User: The target is an HTH cro/C1-type domain-containing protein: MTTKKKLPPIHPGEILRGEFMEPLELSANALARELGVTPTRVNEIANCKRNITADTALRLGRYFGTSAAFWMNLQQQFDIETAEDQLGDALAHIHPRAA
The starting binder is an antibody Fv: VH: QVQLVQSGAEVKKPGASVKVSCKGSGYTFTRKYIHWVRQAPGQRLEWIGEIDPEDGETKYNQKFKGRVTLTVDISASTAYMELSSLRSEDTAVYYCARAWGRGRYIVGLDIWGQGTLVTVSS VL: DVVMTQSPLSLPVTPGEPASISCRSSQSLESRFSWLGLNWYLQKPGQSPQLLIYGASIRYSGVPDRFSGSGSGTDFTLKISRVEAEDVGVYYCMQGFQGPLTFGQGTKVEIK

Backbone model:
């Protein structure tokens, strides 16, 4: 029986670039102007080099008509999955507390 | 104005084939996937398959077991769905729909054709 | 195939009151971002389906803000904060992440 290989965590920048910016033909410069942030911040997020903060999530939510939580949930899932990959077996040494 | 316009209603006998056309306008035809979905009377919507108009690559619902062929004519901005070996159960309204984009994760069918009624009766 | 199950299947409403429709997938979808593929559609009488919500919670352009979507994992909800007469029709959820794409049974919303 073969085990499935685990996919790497998906950075929210992939979603911003591939599912929002590209279909809407938005450049990083254009998006940065609309959000009131630097083009560097947008480029780094879209290239998966920078995390989405609550400030950025609020701006993205306002502009794209999502919630801020939409973006924060993407970031949260990335962070948890990245930490799980880094922790390996360390969590097995922590025993759930009995109720 | 973005729209998809489908060919007219068809009446077929069991065992025949039908080919439905779907002409896109108002957008760059090759930038968006085309999906096909049908709805039999009183039934839920059922996905048939999708095609990438840029290169003709397709994915099909296995339920149709090779009876469906999706094609495009880029120069006419038109997609086609051909369904062969028709059965009475294939009586349905057939829709084409445009996907949001070419992204891997979000599949939103944002523009739909008006539907084509295909009736299969003896 | 992932089976999408909607509840209720019929929803008579009084205009101005809220409405809520649930959608449950038969299995946890395979991807960490599977909820991105969760869509809601409205099919008004005699019309083609129209996209309301994508990414589980994002309203499509032009959709009134009285519509909202939420959920994750296997359980998803569409809410209408104040139903209007023009909101009648059949509502479908769809999962678009894992092939084949599959729709729920539909929820018929009608004025009582």
């Amino acid at each position: 029986m073969t085990t499935k290989k685990k996919l790497p965590p998906i950075h929210p920048g992939e979603i911003l670039r591939g599912e929002f910016m590209e279909p809407l033909e938005l450049s990083a410069n254009a998006l940065a102007r609309e959000l009131g942030v630097t083009p560097t911040r947008v480029n780094e997020i879209a290239n998966c080099k920078r995390n989405i903060t609550a400030d950025t999530a609020l701006r993205l939510g306002r502009y794209f008509g999502t919630s801020a939580a939409f973006w924060m949930n993407l970031q949260q899932q990335f962070d948890i999955e990245t930490a799980e990959d880094q922790l390996g077996d360390a969590l097995a040494h922590i025993h759930p507390r009995a109720a | 104005q973005v729209q998809l316009v489908q060919s007219g209603a068809e009446v077929k006998k069991p065992g025949a084939s039908v080919k439905v056309s779907c002409k896109g306008s108002g957008y760059t035809f090759t930038r968006k996937y085309i999906h096909w979905v049908r709805q039999a009377p009183g039934q839920r919507l059922e996905w048939i398959g999708e095609i990438d108009p840029e290169d003709g690559e397709t994915k099909y619902n296995q339920k149709f077991k090779g009876r469906v062929t999706l094609t495009v004519d880029i120069s006419a901005s038109t997609a086609y769905m051909e369904l062969s070996s028709l059965r009475s159960e294939d009586t349905a309204v057939y829709y084409c729909a445009r996907a949001w984009g070419r992204g891997r994760y979000i599949v939103g069918l944002d523009i739909w054709g008006q539907g084509t009624l295909v009736t299969v009766s003896s | 195939d992932v089976v999408m199950t909607q509840s209720p299947l019929s929803l008579p409403v009084t205009p101005g009151e809220p409405a809520s429709i649930s959608c449950r997938s038969s299995q946890s979808l395979e991807s960490r971002f599977s909820w991105l593929g969760l869509n809601w559609y409205l099919q008004k009488p005699g019309q083609s389906p129209q996209l309301l919500i994508y990414g589980a919670s994002i309203r499509y352009s032009g959709v009134p803000d009285r519509f909202s979507g939420s959920g994750s994992g296997t359980d998803f909800t569409l809410k209408i904060s104040r139903v209007e007469a023009e909101d009648v029709g059949v509502y479908y959820c769809m999962q678009g992440f894992q092939g084949p794409l599959t729709f729920g049974q539909g929820t018929k919303v009608e004025i009582k």
Where do they meet?

Model: The site is mostly helical. Binder residues are marked HC or LC for the heavy or light chain, target residues are unmarked, and numbering is sequential along each chain. In CDR-H3, the backbones of HC R104, HC Y105 and HC I106 hydrogen-bond to E19. The light chain covers a hydrophobic patch including I10, F20, F70 and L74, while HC R31 and LC R32 form salt bridges with E25 and E81, respectively. All structures and effects on binding here are computed, not measured.

User: Might the HC G103→D variant be expected to bind the target more poorly?

Model: Yes, poorer binding is expected than for the starting design. This CDR-H3 glycine grazes G18 and E19, and the variant cannot be placed reliably. A carboxylate so near E19 may be repelled, or the loop may need glycine's flexibility.

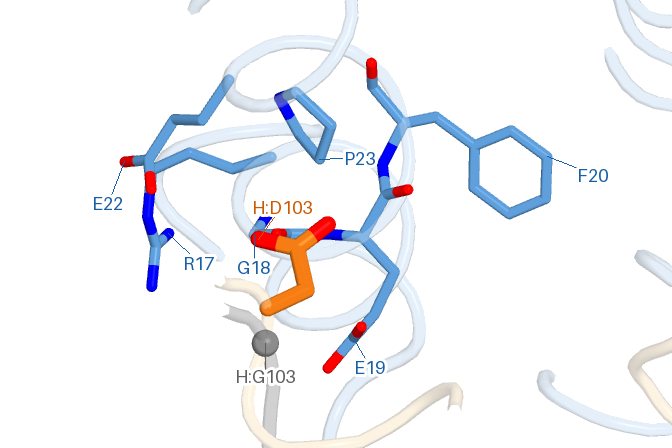
HC G103→D is overlaid on the earlier pose near G18, E19 and E22, with the old residue gray, the new one orange and target residues blue. Dashes in these pictures mark polar contacts in a single prediction; a bond that most other predictions lack is treated as absent in the text.

User: If the binder carried LC S31→A, would its binding get stronger?

Model: No, predicted binding stays about the same. The CDR-L1 serine only brushes I10, and alanine makes no lasting contact. Neighbouring LC R32 loses its backbone hydrogen bond to Q77, apparently at little cost. The starting design remains the current lead.

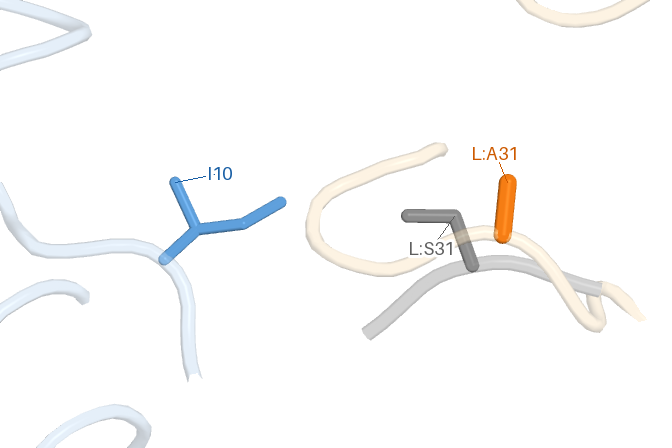
LC S31→A is shown beside target I10.

User: Characterise the binding outcome of HC R31→Y.

Model: Impaired binding is predicted. Tyrosine removes the positive charge that pairs this CDR-H1 position with E25. That loss is a plausible cause, though the variant's pose is too uncertain to say what the ring does.

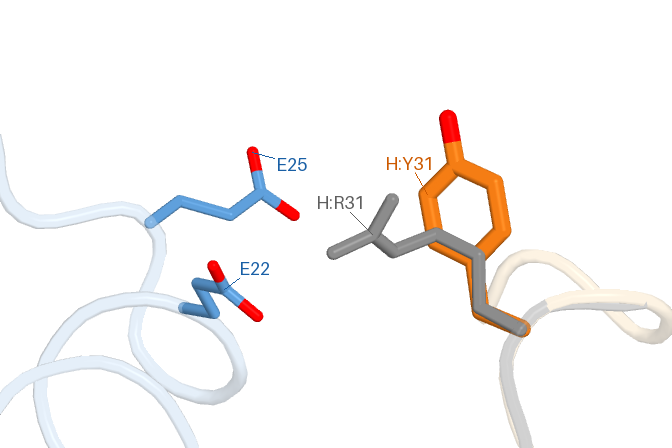
HC R31→Y is overlaid on the earlier pose near target E22 and E25.

User: Might HC I106→H be expected to weaken binding?

Model: Yes, weaker binding is expected. Besides its backbone bond to E19, this CDR-H3 isoleucine rests against E19 and F20. No dependable pose emerges with histidine, whose flat, polar ring probably suits the surface of F20 less well than an aliphatic side chain.

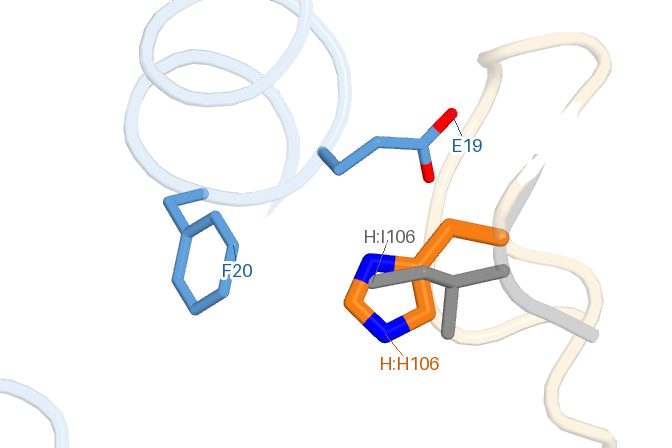
HC I106→H is shown with target E19 and F20.

User: With LC W35→M, would binding get stronger?

Model: No, it is predicted to weaken instead. The CDR-L1 tryptophan lies against F70 and L74 and hydrogen-bonds to Q77. The variant's placement is uncertain, but methionine offers neither the broad ring nor its hydrogen-bond donor, so hydrophobicity alone seems insufficient.

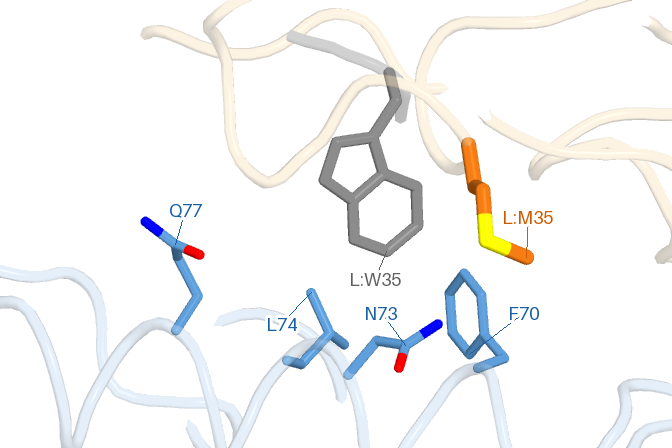
LC W35→M is shown among target F70, N73, L74 and Q77.

User: Characterise the outcome of LC I58→L.

Model: Predicted binding is essentially unchanged. In CDR-L2, isoleucine contacts F20, T66 and F70. Leucine keeps T66 and F70 but misses F20, and HC W100 comes away from P23. A similarly sized aliphatic residue appears tolerable, but the edit is not kept.

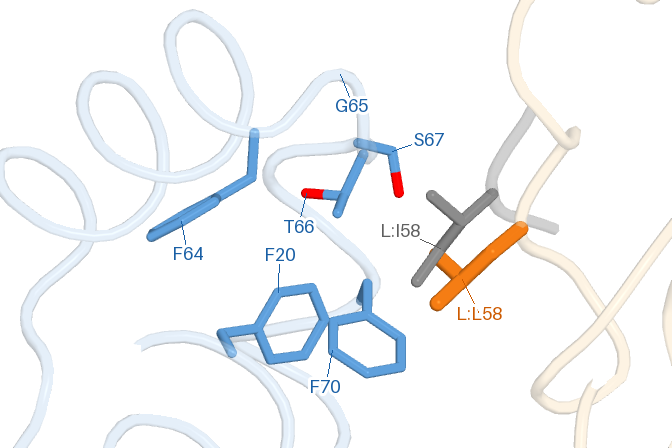
LC I58→L is shown with target F20, T66 and F70.

User: Might the HC W100→R variant bind more poorly?

Model: No, it is predicted to bind far better. The CDR-H3 tryptophan leans on P23 and L24 and hydrogen-bonds to the E19 backbone. Arginine gives up that packing, keeps the hydrogen bond and adds a salt bridge with E19. Elsewhere, HC Y105 stops packing against E19, and LC R32 is no longer near the like-charged K6. A positive charge probably complements this acidic stretch better than an aromatic ring. This variant becomes the current lead.

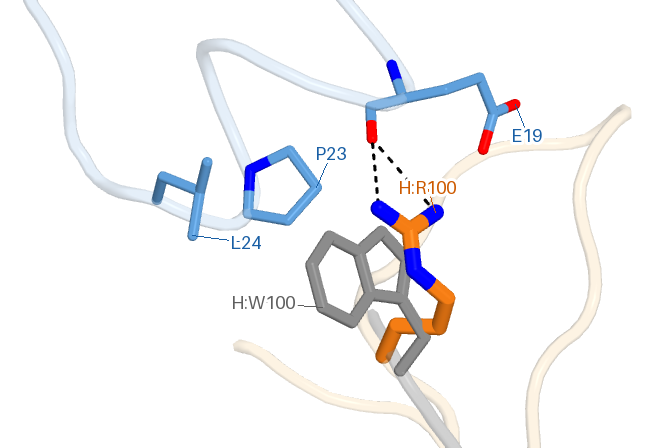
HC W100→R is shown with target E19, P23 and L24.

User: If the current lead carried LC R32→M, would binding get stronger?

Model: No, modelled binding stays about the same, and arginine is retained. In the current lead, this CDR-L1 residue touches L7, Q77 and E81, forming a salt bridge with the last. Methionine keeps only the packing against Q77 and E81, while LC W35 gains packing and a hydrogen bond with Q77. Those gains may offset the lost charge pair.

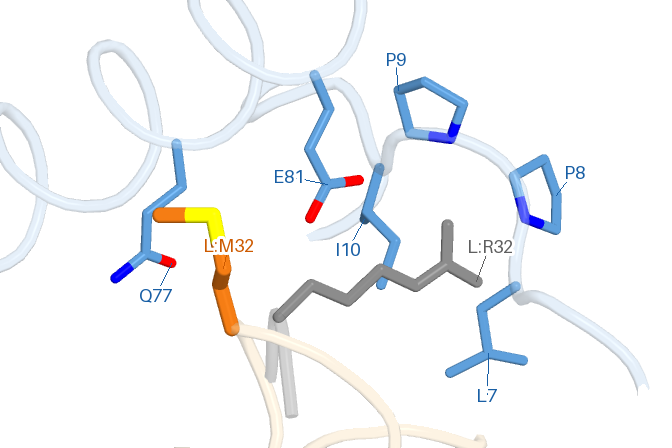
LC R32→M is shown near target L7, Q77 and E81.

User: How would you characterise HC Y105→L?

Model: It impairs predicted binding. Both residues contact I10 and I15 from CDR-H3 and keep the backbone bond to E19, so the local contacts do not explain the drop. HC R31 does lose a hydrogen bond to the E22 backbone, but its part in the result is unclear.

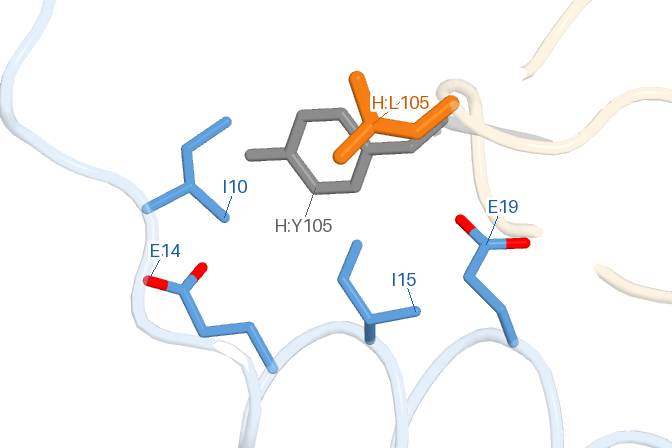
HC Y105→L is shown with target I10, E14, I15 and E19.

User: Might HC I106→R be expected to bind more poorly?

Model: Yes, far poorer binding is expected. Isoleucine's fit against E19 and F20 gives way to a complex that cannot be modelled with confidence. Together with the histidine result, this suggests the position needs a compact, nonpolar side chain, even with an acidic residue close by.

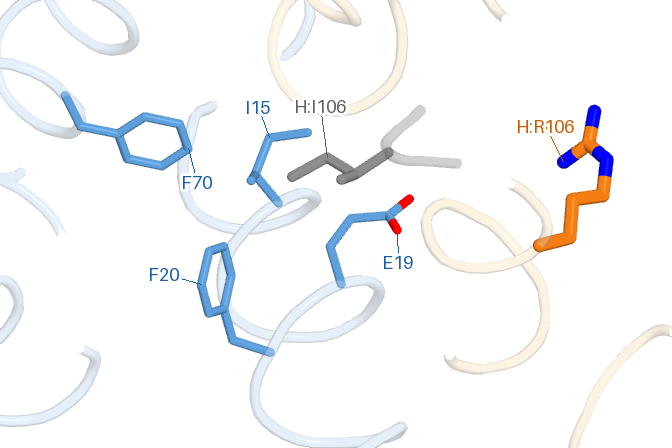
HC I106→R is overlaid on the earlier pose among target I15, E19, F20 and F70.

User: If the binder carried LC S57→E, would it bind more strongly?

Model: Yes, binding is predicted to strengthen. This CDR-L2 serine has no consistent contact with the target. Glutamate hydrogen-bonds to both the backbone and side chain of S67 and lies against F70, while HC Y105 regains its packing with E19. The extra length probably brings a good hydrogen-bond acceptor within reach of the target loop. The edit joins HC W100→R in the current lead.

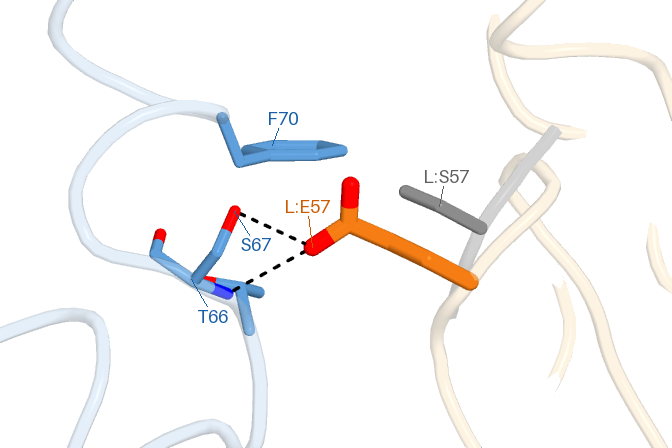
LC S57→E is shown with target T66, S67 and F70.

User: Characterise the binding outcome of HC G101→M.

Model: Impaired binding is predicted. The CDR-H3 glycine skims P23, whereas methionine just reaches M1 in a shifted pose. HC R100, HC R104 and HC Y105 lose their hydrogen bonds with E19. New contacts of LC F33 with P9, LC W35 with N73 and LC Y54 with E19 apparently fail to compensate. The original arrangement may leave no room for a long side chain.

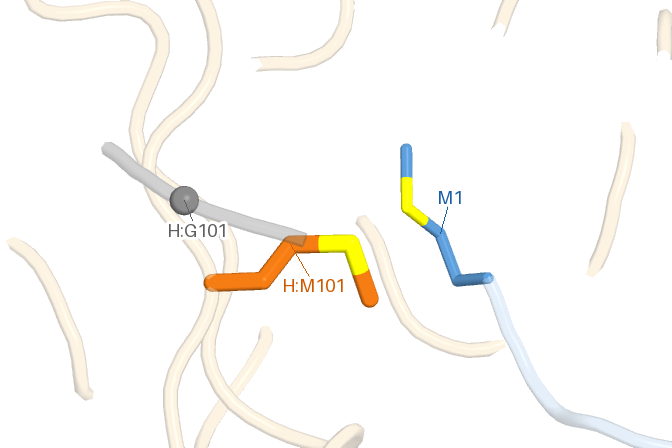
HC G101→M is shown near target M1, with the old binder overlaid on the new pose.

User: Might LC F33→L weaken binding?

Model: No, similar binding is expected. Leucine touches I10, L74 and Q77 just as the CDR-L1 phenylalanine does, which suggests that hydrophobic coverage matters more here than aromaticity. The current lead keeps phenylalanine.

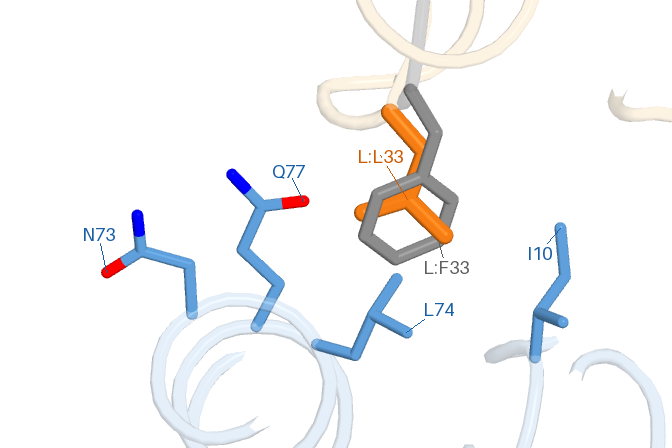
LC F33→L is shown among target I10, L74 and Q77.

User: Would HC R100→L make binding stronger?

Model: No, computed binding weakens instead. Arginine in the current lead hydrogen-bonds to the E19 backbone. Leucine cannot supply that side-chain bond and only grazes P23, although LC L36 gains contact with I15. Since arginine also outperforms tryptophan, the position seems to favor a flexible, positively charged donor over hydrophobic bulk.

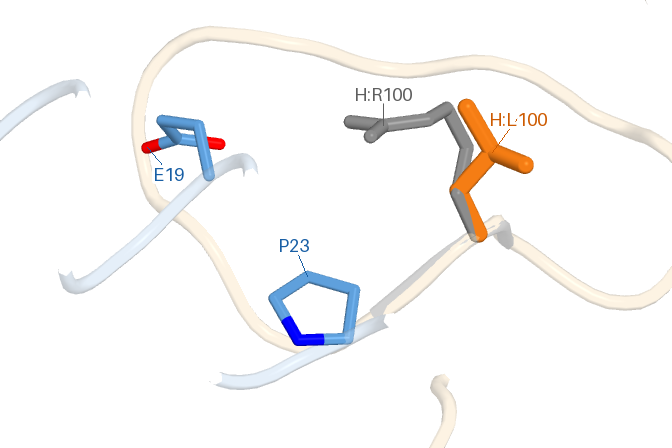
HC R100→L is shown with target E19 and P23.

User: What is the binding outcome of HC R31→K?

Model: Binding is predicted to be about unchanged, so arginine stays. In the current lead it rests against E25 without the initial salt bridge, and lysine touches E25 more lightly. Given the tyrosine result, a flexible positive residue may matter more than any exact contact.

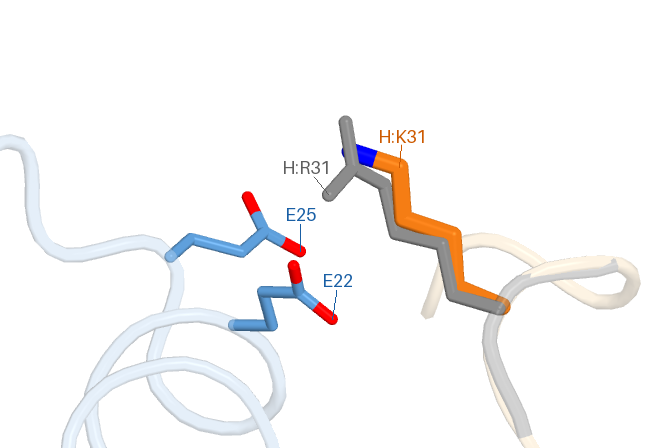
HC R31→K is shown beside target E22 and E25.

User: Might the LC I58→W variant bind more poorly?

Model: Yes, poorer binding is expected. Tryptophan still contacts F20, T66 and F70, but LC E57 loses its hydrogen bonds to S67, and LC W35 leaves L74. As leucine is tolerated in the starting design, the likely problem is bulk that displaces neighbouring contacts.

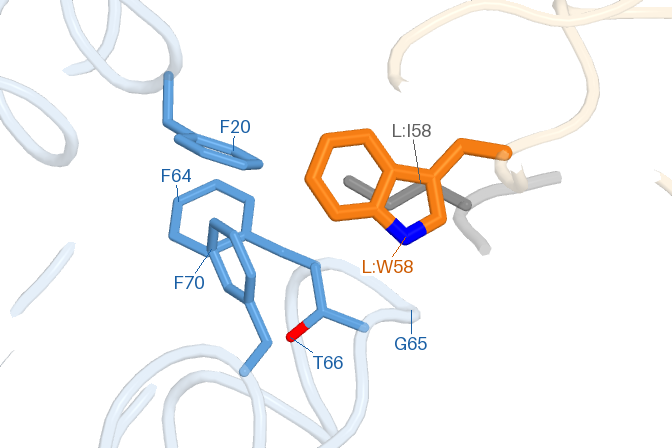
LC I58→W is shown with target F20, T66 and F70.

User: If the binder carried LC E30→D, would binding get stronger?

Model: No, predicted binding stays about the same. Neither acidic residue engages the target consistently from this CDR-L1 position, so shortening the side chain probably disturbs little. The edit is not carried forward.

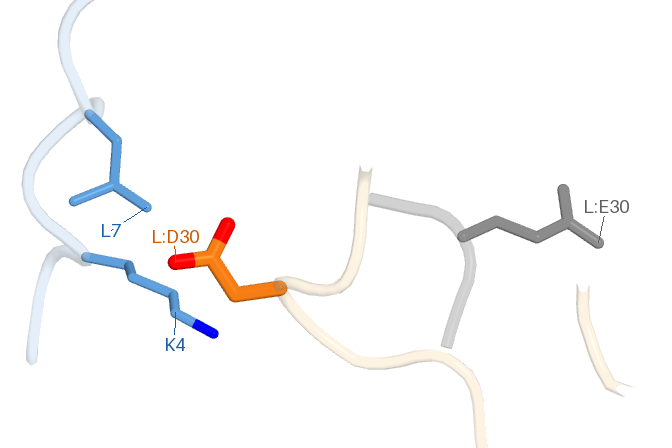
LC E30→D is shown near target K4 and L7, with the old binder overlaid on the new pose.

User: Characterise the outcome of LC G99→L.

Model: Essentially unchanged binding is expected. Neither glycine nor leucine makes a stable contact from this CDR-L3 position, which appears too distant for added bulk to help. Glycine stays.

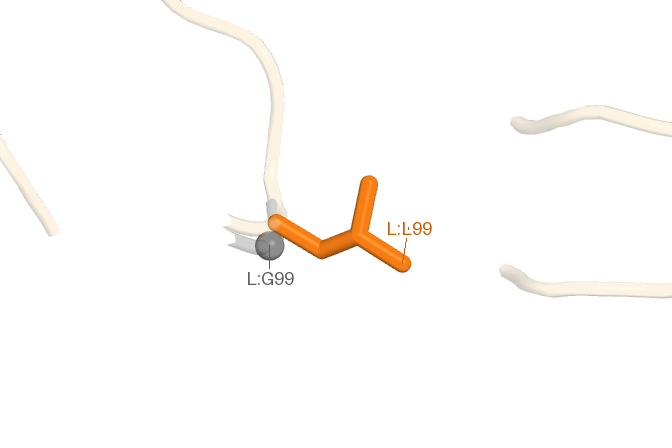
LC G99→L is shown with no target residue close enough to draw.

User: Which design comes out best overall?

Model: The one carrying HC W100→R/LC S57→E. It is predicted to bind far better than the start, with moderate confidence in the modelled interface.
Its sequence is: VH: QVQLVQSGAEVKKPGASVKVSCKGSGYTFTRKYIHWVRQAPGQRLEWIGEIDPEDGETKYNQKFKGRVTLTVDISASTAYMELSSLRSEDTAVYYCARARGRGRYIVGLDIWGQGTLVTVSS VL: DVVMTQSPLSLPVTPGEPASISCRSSQSLESRFSWLGLNWYLQKPGQSPQLLIYGAEIRYSGVPDRFSGSGSGTDFTLKISRVEAEDVGVYYCMQGFQGPLTFGQGTKVEIK

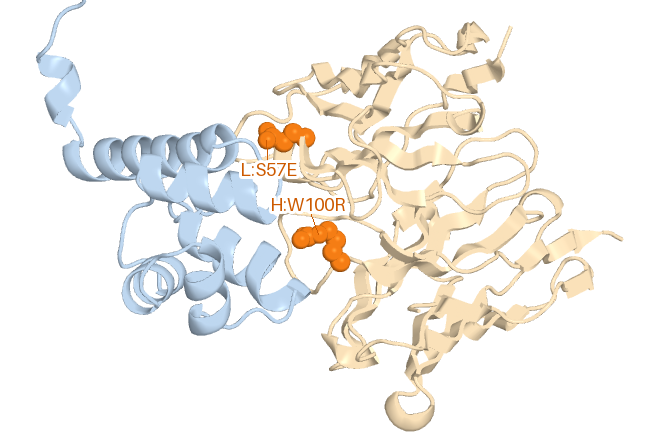
The final complex shows the target in pale blue and the binder in pale orange, with HC W100→R/LC S57→E as orange spheres.

User: What does this target want from a binder?

Model: The predictions favor a CDR-H3 organised around E19, with backbone hydrogen bonds from HC R104, HC Y105 and HC I106. HC 100 does best as arginine, whose bond to the E19 backbone persists in the final model although its salt bridge does not. Tyrosine is preferred at HC 105, nonpolar isoleucine at HC 106, and arginine or lysine at HC 31 near E25.

On the light chain, they favor tryptophan at LC 35 against F70 and L74, a medium-sized aliphatic residue at LC 58, and glutamate at LC 57 to reach S67. LC 33 accepts phenylalanine or leucine, and LC 32 tolerates methionine. The edits at LC 30, LC 31 and LC 99 make little difference.

They argue against replacing the glycines at HC 101 and HC 103 with bulky and acidic residues, respectively, and against tyrosine at HC 31, hydrophobic residues at HC 100 and a large ring at LC 58. At HC 106, they disfavor histidine and especially arginine.